# Fitting a minibinder to a helical Trichoplax protein

How does a binder fit a surface where oily side chains lie among charged ones? It must cover the first kind closely without stripping water from the second and leaving them unpaired. Here a 90-residue minibinder faces that problem on a mostly helical site of the IMS import disulfide relay-system CHCH-CHCH-like Cx9C domain-containing protein from Trichoplax.

Target sequence: MADDETAVPLEEAINFAAQGCMSEVEAYADCVSKNRRTWYKECKEHKFNLNKCTAESPIIVTIKRECSAGYNLCLRDNPTNPYACNKELRAFAKCAKDILEKATAEGQ

Starting binder: MSKEDKIVTLLAMMFLIRRAYEELVASPKNPERRKEIIRDLRSLLRALSGEGGDEEEEEEEDEEDVEELIKMLQSIAQRVPQLFFQALAQ

Modelled complex:
């Protein structure tokens, strides 16, 4: 039961999500932190740049396509209790980790 | 807010959470700044969860104790990655 509360450690989530787009994530995050009440207006260009980077990221696209179905179905079956889907979330994250590690090892 | 905007804003939140944790653990040289960051993260989380309400809730700011700030940050750090994968899956 050591893995039942937190499905994905924060550091692993950052590494998966920001791969190939880390500088865009940093720029957007910096802008948000500096504009604590106005970020939705002040940071639109940074948000757009990160959206473009992630939309063009083959790793993120692959992870979404290959790994998300089980979690998506569980969420649809449990619309008011996403915590009922922690096993499926962990499987999603494990799948994403494996894809990222394979791509990194092959230089892709 | 679009699904794509939500996904990338959650990415930014995860990065900000990591930075806030590093500041909180490394030294107490600006505890008010760390409280402000946590408050802003909670407000952003509410907006991304579809609430979109005001951010007039300051009931969690009255503690100077580093332990309490760590608890609040850990609570946010557990929820944000889940929301990210939830948005990505849909």

All structures and binding outcomes here are computational estimates, and none has been measured. Changes are always made to the binder, and each round is compared with the parent sequence, the best design so far.

## Round 1

The changes are Ala12Gly, Phe85Ile and Gln86Leu. Ala12 touches target Tyr28 and Ala29, Gln86 meets target Tyr71 and Leu75, and Phe85 fills a pocket of target Val8, Ala13, Phe16, Leu89, Phe92 and Ala93.

The set greatly weakens predicted binding and is dropped. No reliable complex emerges, but glycine may loosen the first helix, and isoleucine may underfill the pocket.

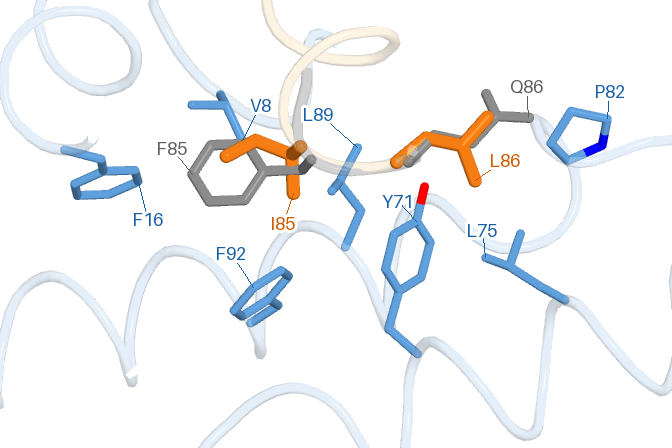
Phe85Ile and Gln86Leu near target Phe16, Tyr71 and Phe92, with old side chains gray, new ones orange and target residues blue. The close-ups each come from a single predicted structure, whose polar contacts are dashed; only those that persist from model to model count as bonds in the text.

## Round 2

Next come Ser43Glu, Gln82Asn and Phe84Tyr. Ser43 has no steady partner, Gln82 touches target Tyr83 and Leu89, and Phe84 touches target Ala17.

Against the parent sequence, the computed result is better, and all three carry forward. Glu43 forms a salt bridge with target Arg37, Asn82 hydrogen-bonds to the target backbone at Thr6 and Val8, and Tyr84 adds target Phe16. Any of these could help.

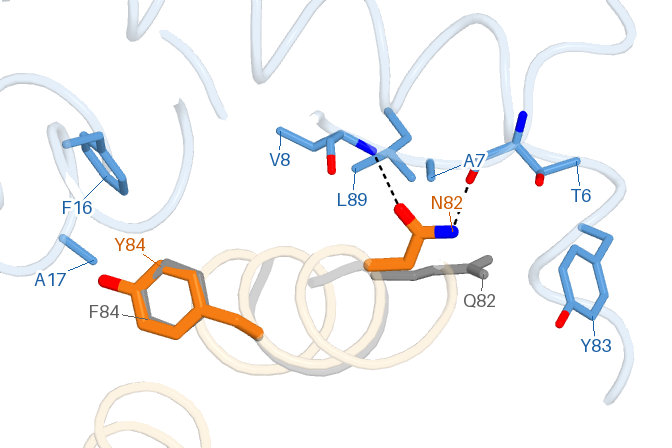
Gln82Asn and Phe84Tyr beside target Thr6, Val8, Phe16 and Ala17.

## Round 3

This round tries Thr9Val, Met14Trp and Arg19Tyr. Thr9 hydrogen-bonds to target Tyr28, Met14 lies against target Leu10, Ala13 and Ile14, and Arg19 pairs with target Asp30.

If tested, the variant is expected to fall far behind the parent sequence. Its placement is uncertain, but valine lacks the hydroxyl, tyrosine lacks the charge, and tryptophan may be too bulky.

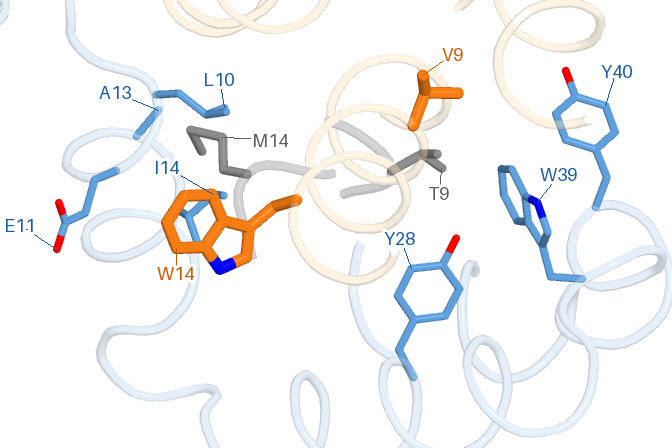
Met14Trp and Thr9Val with target Leu10, Ile14, Tyr28 and Trp39.

## Round 4

Met14Glu, Asn82Leu and Phe85Asn replace two residues on nonpolar patches and the asparagine that bonds to the target backbone.

Given these, the binder is predicted to bind far worse. No dependable structure results, though burying polar groups at 14 and 85 would plausibly be costly.

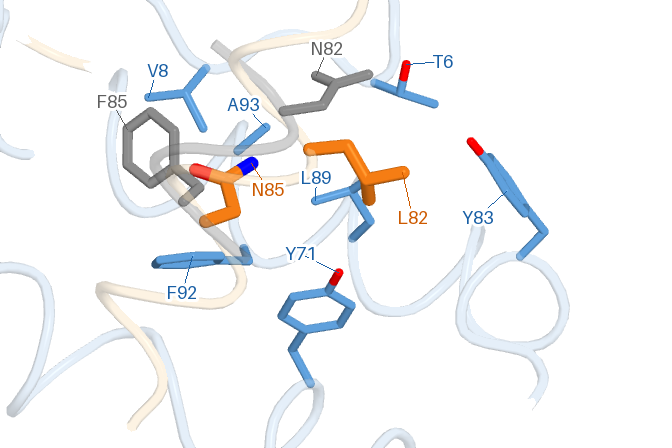
Phe85Asn and Asn82Leu near target Thr6, Val8, Leu89 and Phe92.

## Round 5

Here the changes are Asp40Tyr, Tyr84Phe and Leu88Val. Asp40 touches target Arg36, Tyr84 covers target Phe16 and Ala17, and Leu88 meets target Phe92.

Predicted affinity falls, so the parent sequence stays. Tyr40 bonds to the backbone of target Val32, Phe84 keeps both partners, and Val88 shifts to target Phe16. Binder Glu43 loses its salt bridge, which may help explain the decline.

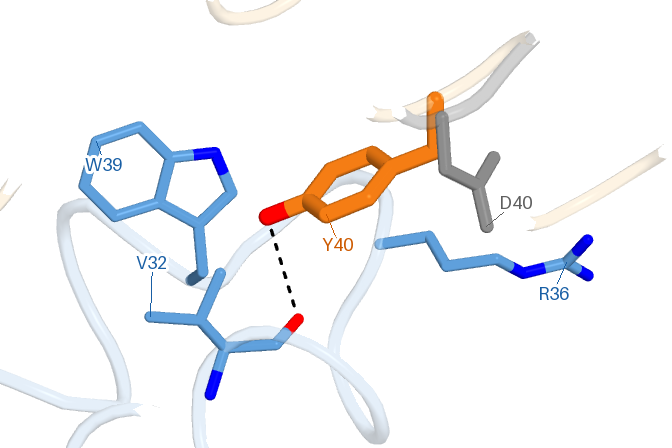
Asp40Tyr beside target Val32, Arg36 and Trp39.

## Round 6

Ala12Val, Arg18Ile and Phe85Leu come together. Ala12 faces target Tyr28 and Ala29, Arg18 pairs with target Glu11, and Phe85 occupies its pocket.

Swapped into the parent sequence, they severely impair modelled binding. Val12 keeps its neighbors, Ile18 touches target Leu10 and Ile14 but forms no salt bridge, and Leu85 reaches only target Phe92 and Ala93. Leucine is oily but apparently cannot span the pocket as a ring does.

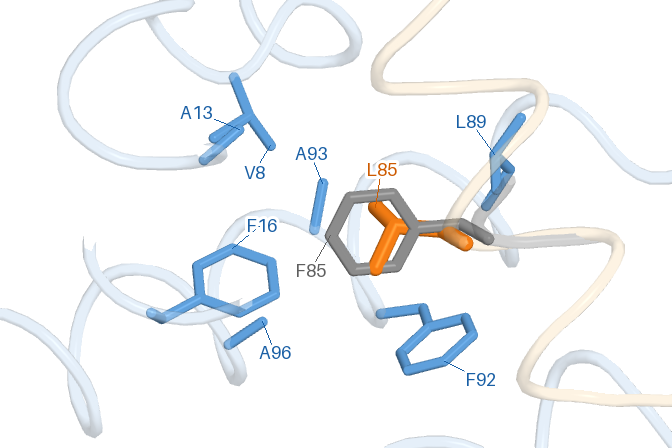
Phe85Leu among target Val8, Phe16, Phe92 and Ala93.

## Round 7

The next set is Glu4Pro, Phe15Tyr and Ala89Val. Glu4 grazes target Asn51, Phe15 covers target Met22, Val25, Glu26 and Ala29, and Ala89 touches target Tyr71 and Phe92.

The set improves predicted binding and joins the parent sequence. Pro4 and Tyr15 keep the old contacts, while Val89 adds target Ser68. Nearby, binder Asn82 trades its bond to target Val8 for one to target Asn86. Valine may fill spare room, and proline often suits the start of a helix, but neither is tested alone.

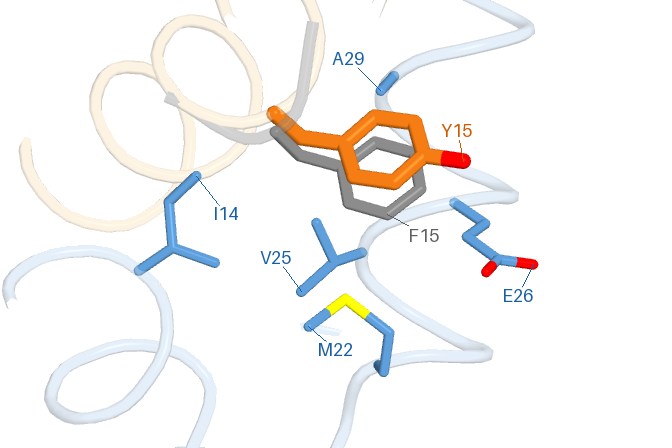
Phe15Tyr against target Met22, Val25, Glu26 and Ala29.

## Round 8

Now come Glu61Ala, Lys71Glu and Arg79Glu. Arg79 brushes target Tyr83, and the other two have no steady partner.

The computed comparison comes out about even, and the parent sequence is retained. Contacts are unchanged, suggesting that these charges mostly face water.

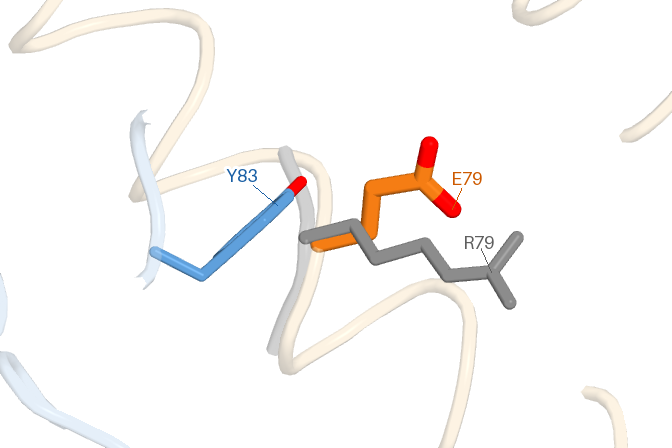
Arg79Glu near target Tyr83.

## Round 9

This round tries Glu43Asp, Asn82Ala and Val89Ala. Glu43 now pairs with target Arg36, Asn82 meets target Tyr83 and Asn86, and Val89 touches target Ser68, Tyr71 and Phe92.

In a test, this variant would be expected to trail the parent sequence. Asp43 loses the salt bridge, Ala82 the hydrogen bond, and Ala89 the contact with target Ser68. Each side chain is shorter, so lost reach is a likely cause.

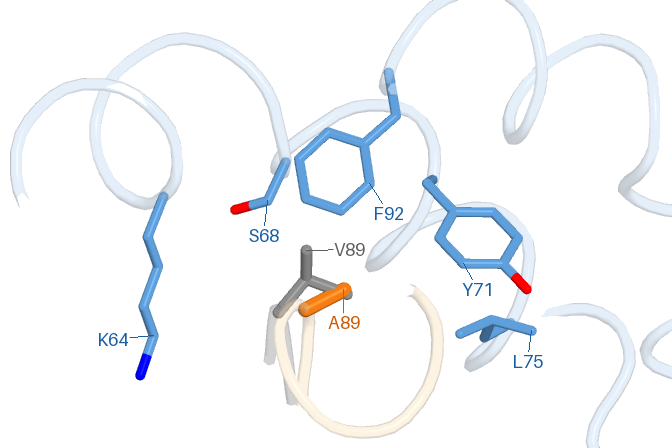
Val89Ala beside target Ser68, Tyr71 and Phe92.

## Round 10

The changes are Leu16Tyr, Glu51Trp and Phe85Met. Leu16 rests on target Ala29 and Ser33, Glu51 has no steady contact, and Phe85 sits in its pocket.

So altered, the binder is predicted to hold the target far less well. No convincing arrangement is found, but flexible methionine may substitute poorly for a flat ring, and Tyr16 may crowd the target helix.

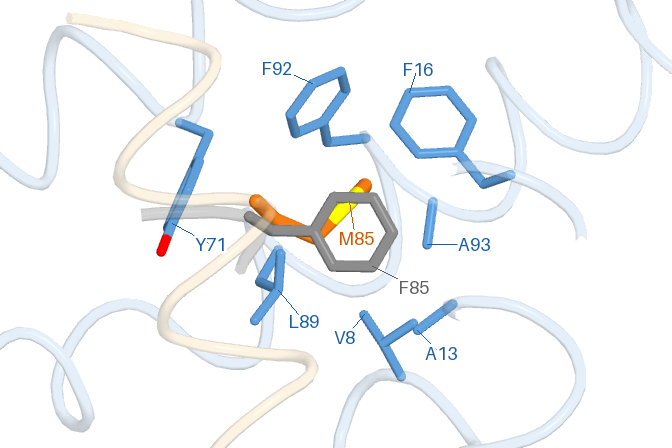
Phe85Met among target Val8, Phe16, Leu89 and Phe92.

## Round 11

Leu11Gln and Ala47Ser accompany Val89Ala. Leu11 nestles among target Ala17, Ala18, Val25 and Leu50, Ala47 grazes target Trp39, and Val89 reaches target Ser68.

Expected affinity drops. Gln11 retains only target Ala17, and Ala89 again loses target Ser68. A polar amide probably suits the oily surroundings of position 11 poorly, though Ala89 may share the blame.

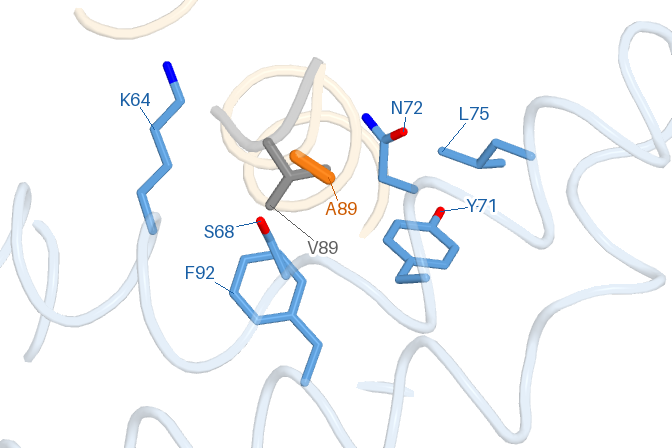
Val89Ala with target Ser68, Tyr71, Asn72 and Phe92.

## Round 12

Next are Leu11Lys, Arg18Gln and Gln86Glu. Leu11 occupies the same hollow, Arg18 currently leans on target Ile14, and Gln86 touches target Leu75 and Pro82.

Placed in the parent sequence, they sharply impair predicted binding. Lys11 hydrogen-bonds to target Thr54 and the Ala17 backbone but leaves target Val25 and Leu50, while Gln18 and Glu86 also lose packing. The new bonds probably cannot repay the cost of burying a charge.

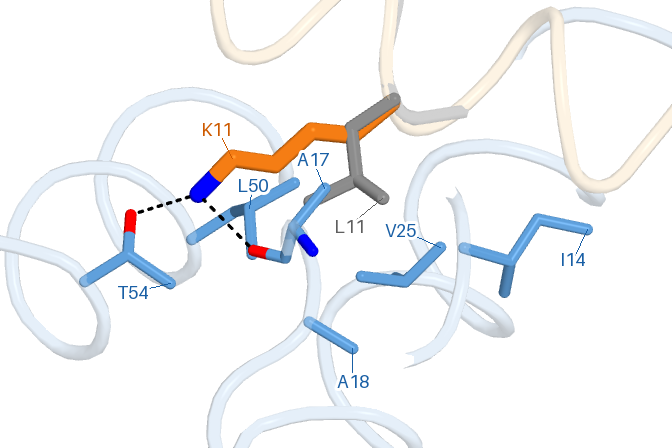
Leu11Lys among target Ala17, Val25, Leu50 and Thr54.

## Round 13

This set is Thr9Met, Met14Val and Val89Tyr. Thr9 bonds to target Tyr28, Met14 covers target Leu10, Ala13 and Ile14, and Val89 sits by target Tyr71 and Phe92.

The set greatly weakens computed binding and yields no trustworthy structure. Possible causes include the missing hydroxyl at 9, shorter reach at 14 and crowding at 89.

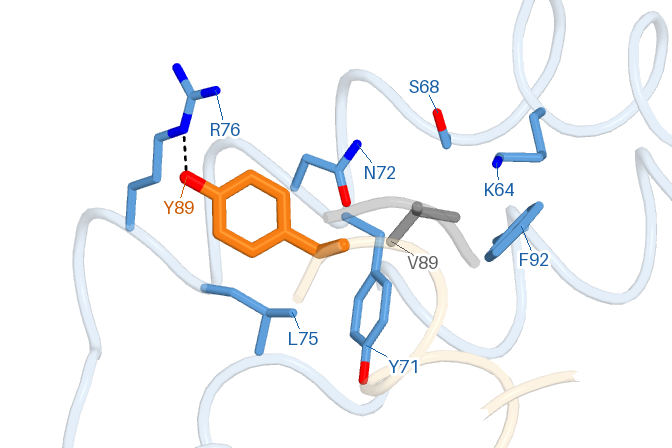
Val89Tyr near target Ser68, Tyr71, Asn72 and Phe92.

## Round 14

Ala12Gln, Tyr15Phe and Leu16Val alter three residues that all touch target Ala29 and its neighbors.

Relative to the parent sequence, the prediction is far worse. Gln12 meets target Tyr28 and Val32, Phe15 touches only target Ile14 and Val25, and Val16 loses steady contact. Binder Thr9 also loses its hydrogen bond. Since Phe15 fits in the starting design, the larger Gln12 may be wedging the helices apart.

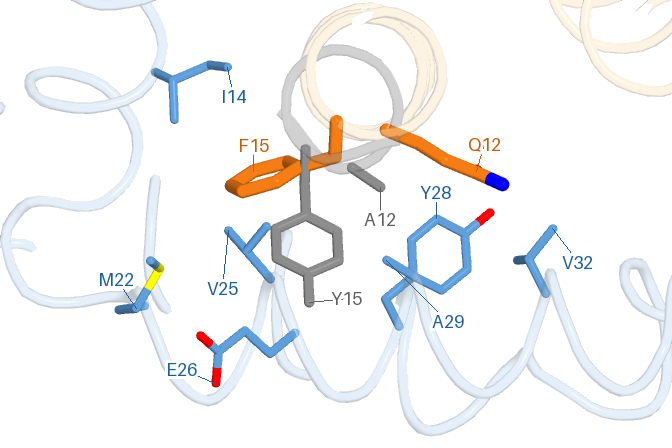
Tyr15Phe and Ala12Gln against target Val25, Tyr28, Ala29 and Val32.

## Round 15

The changes are Asp5Asn, Glu43Arg and Glu51Gln. Asp5 pairs with target Lys47 and hydrogen-bonds to target Asn51, Glu43 pairs with target Arg36, and Glu51 lacks a partner.

If tested, the variant is expected to finish behind the parent sequence. Asn5 still touches target Lys47 but loses both polar links, and Arg43 puts a positive charge beside target Arg36. Poorer charge matching is the likely reason.

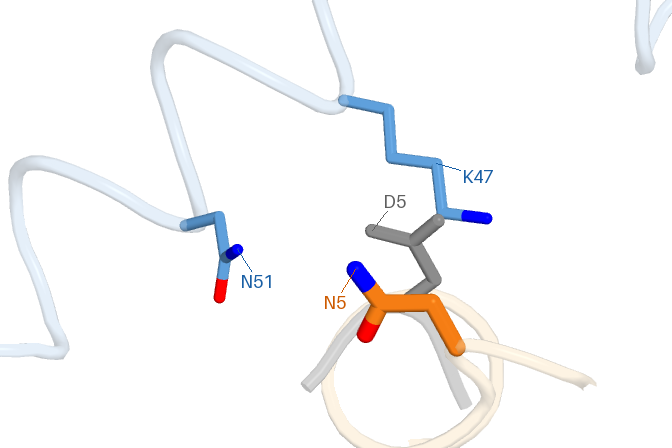
Asp5Asn beside target Lys47 and Asn51.

## Round 16

Now come Lys6Arg, Arg39Ala and Ala47Ile. Lys6 has no steady partner, Arg39 lies near target Arg36, and Ala47 grazes target Trp39.

With these, the binder is predicted to bind better, and all three carry forward. Arg6 remains unpartnered, Ala39 rests against target Arg36, and Ile47 packs against target Trp39, to which binder Glu43 now hydrogen-bonds. Relieved repulsion and better coverage of the tryptophan may both contribute.

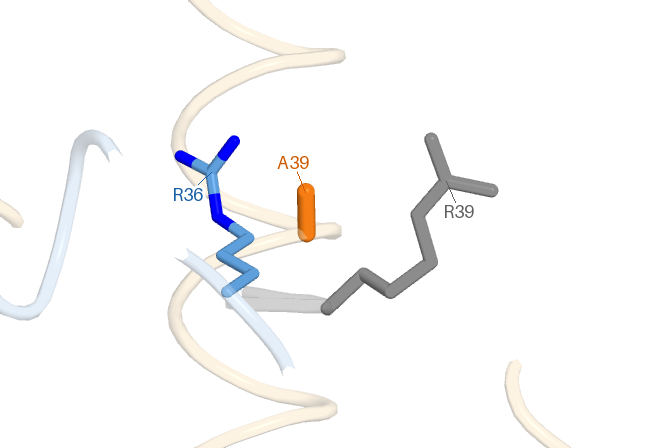
Arg39Ala beside target Arg36, with the old binder laid onto the new pose.

## Round 17

This round tries Asp5Tyr, Arg42His and Phe85Ile. Asp5 engages target Lys47 and Asn51, Arg42 has no steady contact, and Phe85 fills its pocket.

Predicted affinity falls steeply, and the parent sequence stands. There is no reliable complex to explain this, but losing the charge at 5 and the ring at 85 are plausible causes.

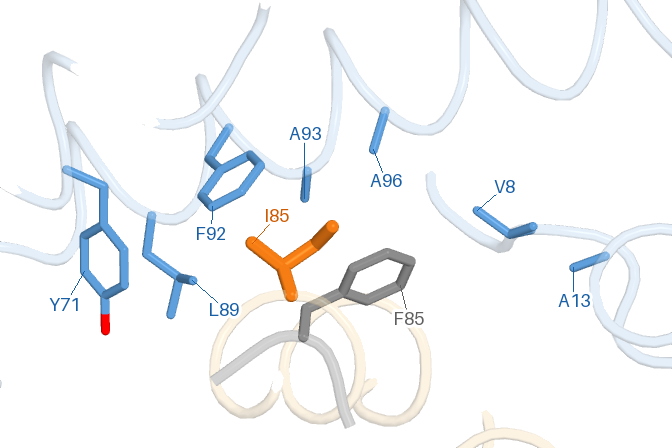
Phe85Ile among target Val8, Ala13, Leu89 and Phe92.

## What this target wants from a binder

The best design combines rounds 2, 7 and 16 and is predicted to bind far better than the start.

Final binder: MSKPDRIVTLLAMMYLIRRAYEELVASPKNPERRKEIIADLRELLRILSGEGGDEEEEEEEDEEDVEELIKMLQSIAQRVPNLYFQALVQ

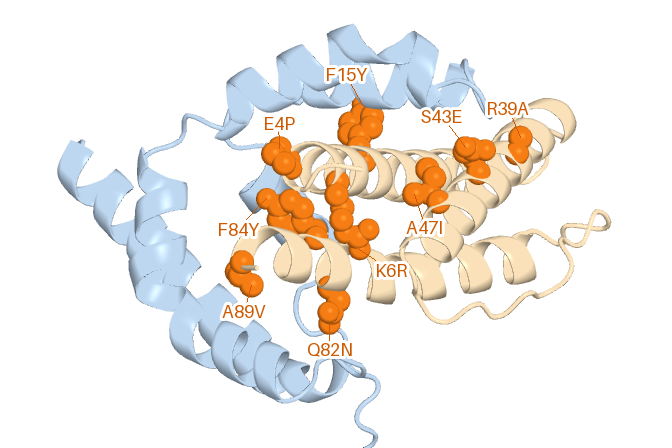
The final complex, with the target pale blue, the binder pale orange and side chains that differ from the start as orange spheres.

The predictions favor a closely fitted nonpolar core, although changes always come in threes, so individual roles are inferred. On the binder's first helix, that means oily Leu11 and Met14, small Ala12 and an aromatic ring at 15. On the third, it means Phe85, since every variant replacing it fares far worse, together with Tyr84 and a modestly sized Val89. On the second, Ile47 covers target Trp39.

Around that core, they favor acidic Asp5 and Glu43 near the target's Lys47 and Arg36, a small neutral residue at binder position 39, and hydrogen bonds from binder Thr9 and Asn82. They argue against polar groups in the oily hollows, bulky residues at binder positions 12 and 89, side chains too short to reach their partners, and added positive charge beside target Arg36.